The target is a RimI-like acetylase, annotated as acting on ribosomal protein S18; enzymes of the RimI type transfer an acetyl group to that protein's N-terminus. The sequence used here may be only one domain of it.

Target sequence: MGFQLRQATPEDAEALVLMHTQAHEECYAHLLPPEFFAARRASLPERIEKRRPYLDTTEPRIIALDEEGQIVGLADSGSGRDPDKADELELYSIYTLSSTYGSGLGRSLLEAAIGDDPACLWVFENNPRARAFYEKNGFRPDGVSKVTGPGWGNQPELRMVRD

The binder is a nanobody, a single antibody domain of 120 residues that meets its target mainly through three loops, CDR1, CDR2 and CDR3. Numbering runs sequentially along each chain.

Starting nanobody: QVKLQQSGGGLVQPGGSLRLSCAASESVTGINAMGWYRQAPGNQRELVATIIYNGKINYADSVKGRFTISRDNAKNTVYLQMNNLEPGDTAVYYCNLDVLLPRGFFVDYWGQGTQVTVSS

The site on the target mixes three kinds of surface. One helical stretch is charged and includes Glu46, Lys50 and Arg51, with Pro53 and Tyr54 close by in sequence. Aromatic residues, among them Tyr28, Trp122, Phe124 and Trp152, offer greasy surface. The strand residues Ser79 and Tyr92 to Tyr95, with the loop residues Gly80 and Arg81, add polar groups and exposed backbone. In the starting model, CDR3 of the binder supplies most of the contacts, while CDR1 and CDR2 reach Tyr54, Pro53, Asp56 and Glu59 of the target.

Every structure and every outcome below is computed; none has been measured at the bench. Each design is compared with the reference, meaning the best design so far, which at first is the starting nanobody.

The first design carries G30W, a substitution in CDR1 of the binder that replaces the smallest residue with the largest. It comes out behind in the prediction, so the reference stays as it is. Gly30 hardly meets the target's Arg81, whereas Trp30 lies against Arg81 and Asp82. The extra contact does not pay, perhaps because a large, mostly greasy ring gains little beside two charged residues.

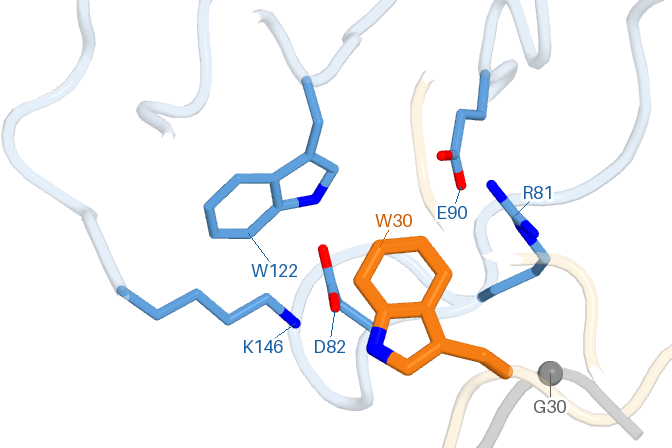
G30W in the binder, with the old side chain in gray, the new one in orange and target residues, including Arg81 and Asp82, in blue. The close-ups each come from a single predicted structure, whose polar contacts are dashed; a bond that most other predictions lack is treated as absent in the text.

Next comes I52L in CDR2, which trades one greasy side chain for another of the same size. This design comes out ahead in the prediction, and Leu52 joins the reference. Both Ile52 and Leu52 rest against the target's Pro53, so the listed contacts do not explain the gain. A slightly better fit of the differently branched side chain is possible, but that is only an inference.

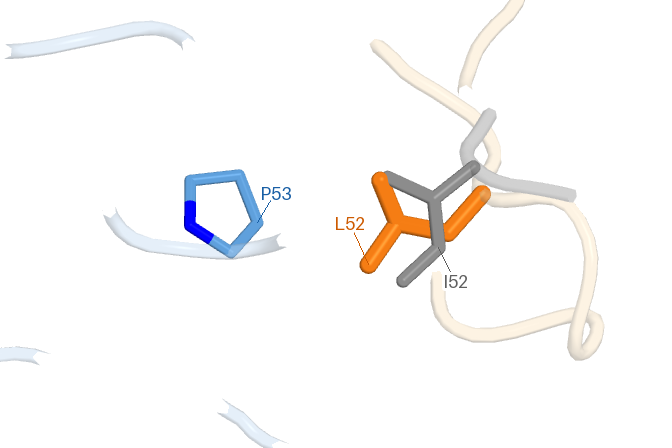
I52L in the binder, beside Pro53 of the target.

In CDR3, the substitution F106W enlarges an aromatic side chain. The design falls far behind in the prediction and is set aside. Trp106 still touches the target's Arg51 and Tyr54, just as Phe106 does. Elsewhere, though, Leu52 of the binder loses Pro53, and Leu100 loses both its packing on Tyr54 and its backbone hydrogen bond to Arg81. The larger ring probably disturbs its neighbors.

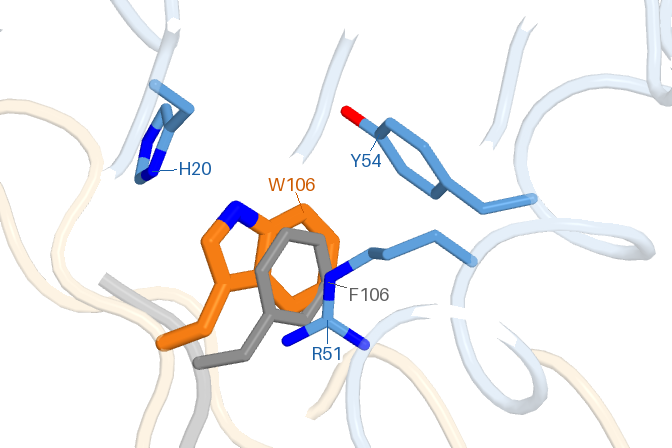
F106W in the binder, with His20, Arg51 and Tyr54 of the target.

The following design pairs T29Y in CDR1 with F106W in CDR3. It too ends up far behind in the prediction, and neither change is kept. Residue 29 of the binder moves its contact from the target's Arg81 to Pro83, while Trp106 keeps Arg51 and Tyr54 and adds a backbone hydrogen bond to Arg40. F106W alone already fares badly against this same reference, so the pair is consistent with that result, but the share due to T29Y cannot be separated.

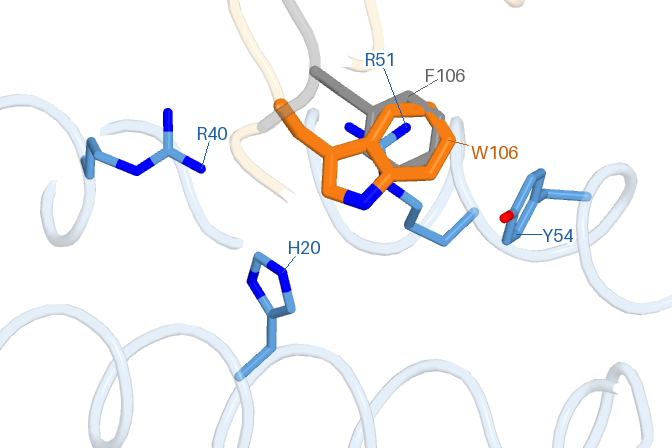
F106W in the design that also carries T29Y, with His20, Arg40, Arg51 and Tyr54 of the target.

F105S, also in CDR3, replaces a large aromatic side chain with a small polar one. The prediction puts this design far behind, and Phe105 remains. In the reference, Phe105 sits among the target's His24, Tyr28, Phe36, Phe124 and Trp152. Serine can offer little to so greasy a group, which may be why the model finds no arrangement it can trust. Without one, the new contacts cannot be read.

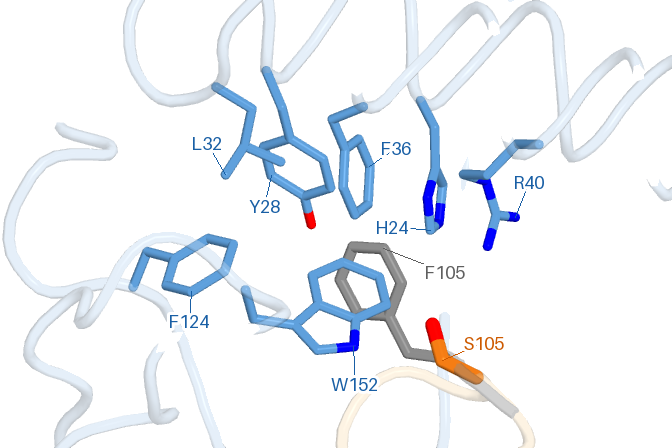
F105S in the binder, with target residues including His24, Tyr28, Phe124 and Trp152.

Two CDR3 substitutions now arrive together: D98E, which lengthens an acidic side chain, and F105I, which swaps an aromatic for a smaller greasy residue. The design comes out ahead in the prediction, and both changes enter the reference. Asp98 pairs with the target's Arg51 alone; Glu98 forms salt bridges with both Lys50 and Arg51. Ile105 touches fewer residues than Phe105 but keeps Phe124 and Trp152. The binder also shifts on the target, gaining contacts to Pro150, Lys146 and Arg81 through Gln1, Thr29 and Gly30. The longer acid may help by reaching two positive charges, though this design alone cannot divide the credit.

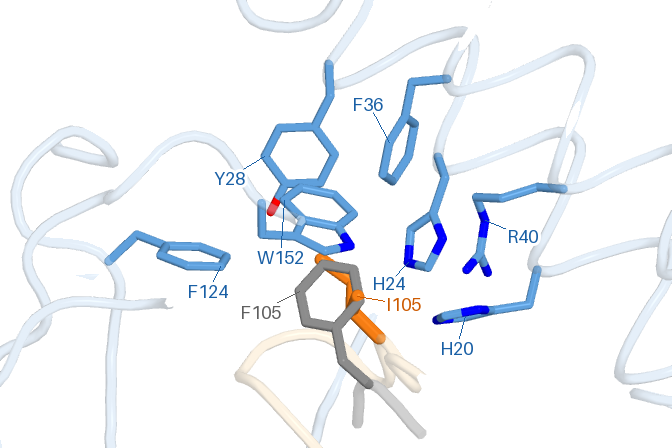
F105I in the design that also carries D98E, with target residues including His24, Tyr28, Phe124 and Trp152.

F106V returns to CDR3 position 106, this time with a smaller, non-aromatic side chain. It lands far behind in the prediction, and Phe106 stays. Phe106 packs on the target's Arg51 and Tyr54 and makes a backbone hydrogen bond to Arg40; Val106 only grazes Arg40 and Trp152. Valine is probably too small to replace the aromatic contact.

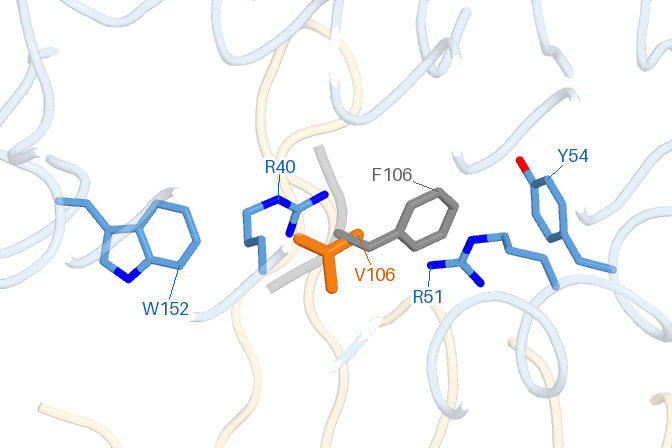
F106V in the binder, with Arg40, Arg51, Tyr54 and Trp152 of the target.

In CDR1, N32K exchanges a neutral polar residue for a longer, positively charged one. This design is far behind in the prediction, so the reference keeps Asn32. That residue rests on the target's Tyr54, whereas Lys32 makes only slight contact with Tyr92. The binder moves as well, giving up Gln1 on Pro150, the Thr29 bond to Lys146 and the Gly30 backbone bond to Arg81. Adding positive charge to a site that already holds Arg51 and Arg81 is a plausible part of the problem.

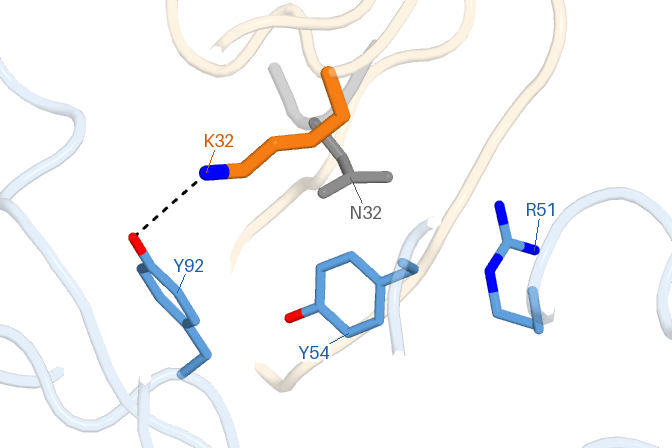
N32K in the binder, with Arg51, Tyr54 and Tyr92 of the target.

The CDR2 substitution Y53H replaces a large aromatic with a smaller, more polar ring. The design comes out ahead in the prediction, and His53 becomes part of the reference. Tyr53 bonds to the backbone of the target's Gly80 and Arg81 and packs on both. His53 bonds to the backbone of Ser79 and Gly80 and to Ser79 itself, still resting on Arg81. One bond from the binder's Lys56 to the backbone of Asp56 disappears. A compact polar ring seems to suit this polar strand edge.

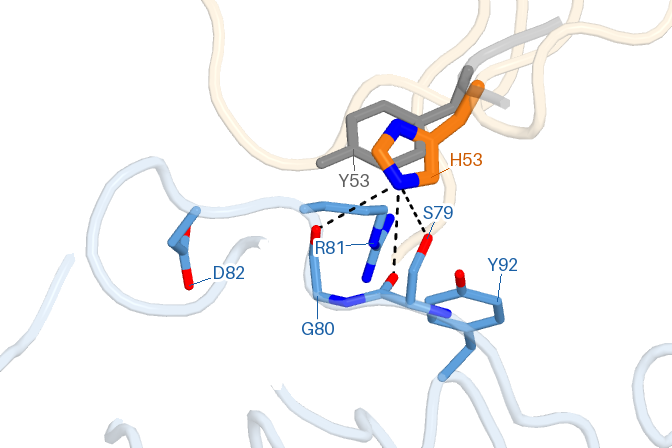
Y53H in the binder, with Ser79, Gly80, Arg81, Asp82 and Tyr92 of the target.

P102T and D108E, both in CDR3, are tried as a pair. Together they fall far behind in the prediction, and neither is carried forward. Thr102 gains hydrogen bonds to the backbone of the target's Trp122 and Val123 and keeps much of the packing of Pro102. Glu108 keeps the salt bridge to Lys50 but comes close to Glu46, a like charge that may count against it. The design does not show which change costs more.

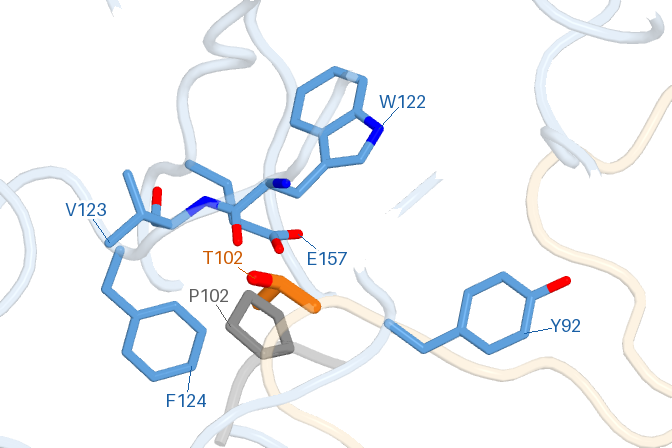
P102T in the design that also carries D108E, with target residues including Trp122, Val123, Phe124 and Glu157.

Another pair joins N54H in CDR2 to E98Y in CDR3. Its predicted result is far behind the reference, which is unchanged. Asn54 loses its hydrogen bond to the target's Glu59, and His54 merely brushes Thr57. Tyr98 still packs on Lys50 but has no negative charge with which to hold Lys50 and Arg51. The binder's placement also shifts. Losing that charge is a likely cost, though the two substitutions remain entangled.

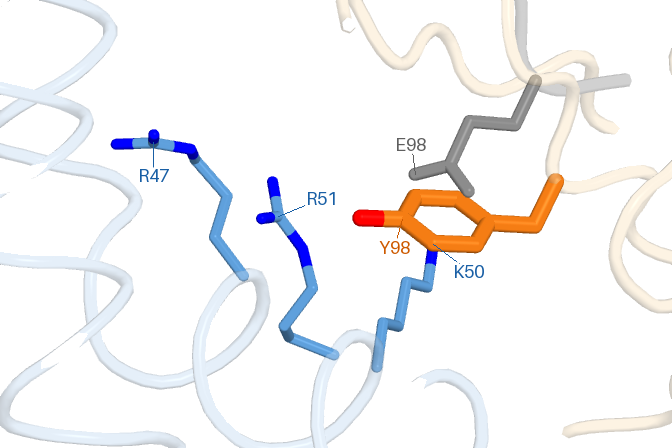
E98Y in the design that also carries N54H, with Arg47, Lys50 and Arg51 of the target.

E98D then shortens the acid at CDR3 position 98 and changes nothing else. The design comes out far behind in the prediction, and Glu98 is retained. Asp98 holds no lasting contact with the target, where Glu98 had bridged Lys50 and Arg51. Since the charge is the same, the shorter reach is the likeliest cause. This comparison isolates the value of Glu98 in a binder that already has Ile105.

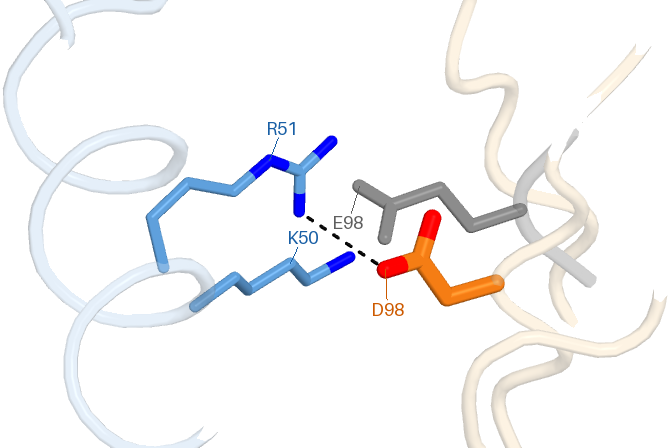
E98D in the binder, with Lys50 and Arg51 of the target.

R103I removes a long, positively charged side chain from CDR3. Far behind in the prediction, it leaves Arg103 in place. Arg103 packs on the target's Tyr95 and Phe124, with a backbone hydrogen bond to His20; Ile103 packs on Tyr28 and Phe124, with its backbone bond now to Tyr95. His53 and Asn54 of the binder also lose bonds to Gly80 and Glu59. The lost charge and length may matter, but the contacts do not fully explain so large a drop.

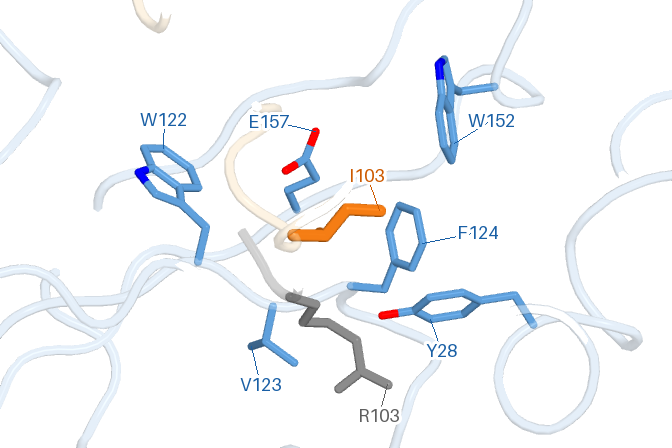
R103I, with the old binder laid onto the new pose and target residues including Tyr28, Phe124 and Glu157.

At the neighboring CDR3 position, G104V adds a branched side chain where there was none. It comes out far behind in the prediction, and Gly104 stays. The backbone of Gly104 bonds to the target's His20 and Ser93. With valine, the model no longer gives a reliable placement, so no new contacts can be compared. Added bulk in a close backbone contact is a reasonable suspect.

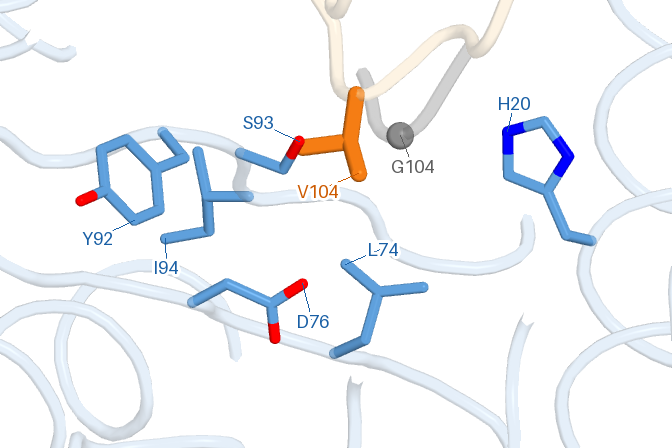
G104V, with the variant laid onto the earlier design's pose and target residues including His20, Tyr92 and Ser93.

D108G strips the acidic side chain from CDR3 position 108. The prediction places the design far behind, and Asp108 is kept. Asp108 forms a salt bridge with the target's Lys50, which glycine, having no charge, cannot make. Here again the model offers no dependable placement, so the lost charge is a likely reason rather than a demonstrated one.

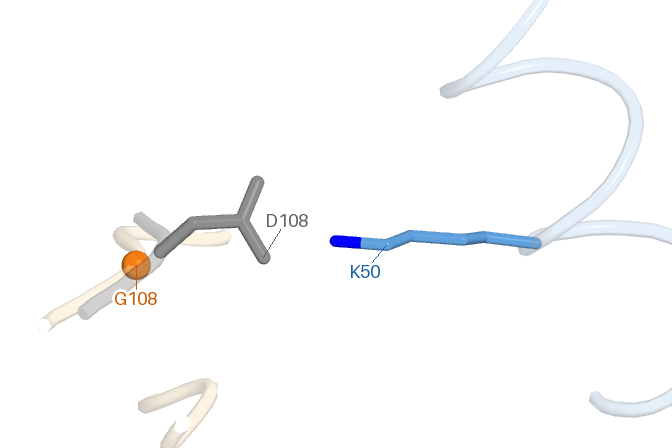
D108G in the binder, with Lys50 of the target.

I31P puts a proline into CDR1. The design is far behind in the prediction, and Ile31 remains. Ile31 scarcely meets the target's Arg81, while Pro31 packs on Tyr54 and Tyr92, so the local contact actually grows. But the binder shifts, and its Gly30 backbone bond to Arg81, Asn32 packing on Tyr54 and Arg45 salt bridge to Glu46 all go. Proline's rigidity may force the loop into a less suitable shape.

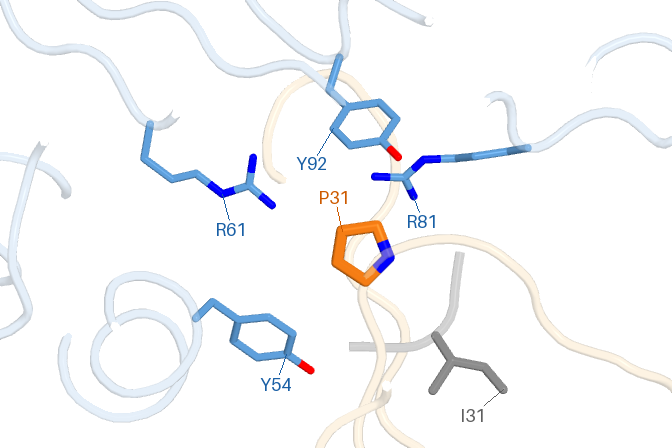
I31P, with the old binder laid onto the new pose and Tyr54, Arg61, Arg81 and Tyr92 of the target.

G30F brings an aromatic to CDR1 position 30. It comes out far behind in the prediction, leaving Gly30 in the reference. Phe30 packs on the target's Arg81, Trp122 and Lys146, but the backbone hydrogen bond from Gly30 to Arg81 is gone. So are the binder's His53 bond to Ser79, Glu98 packing on Lys50 and Arg103 backbone bond to His20. The bulky ring probably gains its own contacts at its neighbors' expense.

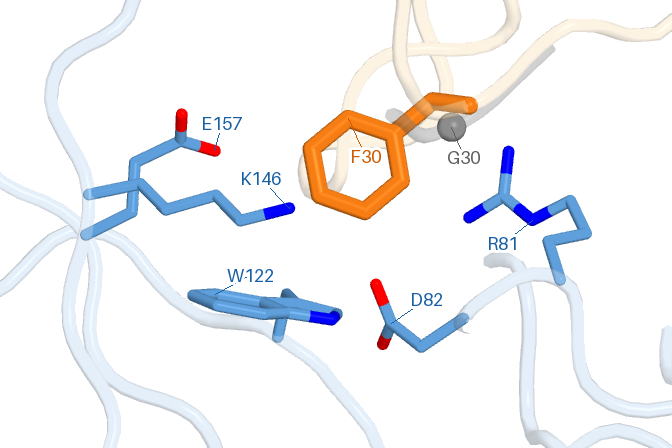
G30F in the binder, with target residues including Arg81, Trp122 and Lys146.

The overall best is therefore the design that reached the reference with Y53H. It differs from the starting nanobody by I52L, Y53H, D98E and F105I, and it comes out far ahead of that start in the prediction.

Best design: QVKLQQSGGGLVQPGGSLRLSCAASESVTGINAMGWYRQAPGNQRELVATILHNGKINYADSVKGRFTISRDNAKNTVYLQMNNLEPGDTAVYYCNLEVLLPRGIFVDYWGQGTQVTVSS

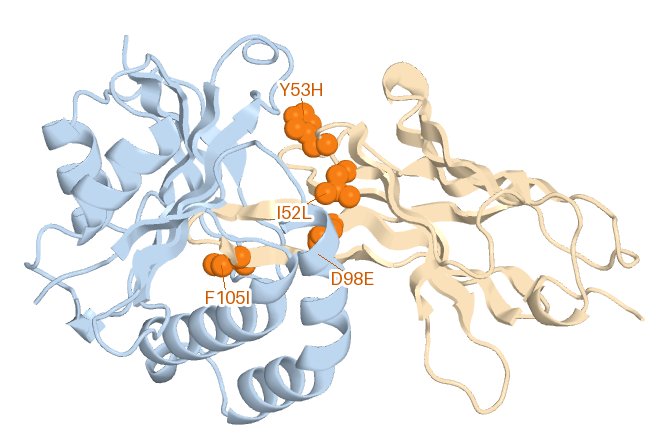
The whole complex, with the target in pale blue, the binder in pale orange and the side chains that differ from the start as orange spheres.

What does this target want from a binder? The predictions favor acids in CDR3 facing its positive helix. Glutamate at 98 reaches both Lys50 and Arg51, and shortening it to aspartate costs a great deal. At 108, aspartate pairs with Lys50, and losing the acid is costly; glutamate there was tried only alongside P102T, so its own effect stays open.

The greasy part of the site calls for matching side chains. Position 106 favors phenylalanine, since both the larger tryptophan and the smaller valine fall far behind. Position 105 needs a greasy residue against Phe124 and Trp152: serine fails there in the model, while isoleucine works together with Glu98, though its separate contribution is unknown. At 52, leucine is favored over isoleucine beside Pro53.

Near Ser79, Gly80 and Arg81, a compact polar ring, histidine at 53, is favored over tyrosine. Asparagine at 32 and arginine at 103 are best left alone on present evidence, as is isoleucine at 31, where proline fares badly. Glycine is favored at 30 and 104, where the backbone itself bonds to the target; avoid bulk at both. The wider lesson is that a new contact is worth little if it disturbs the contacts around it.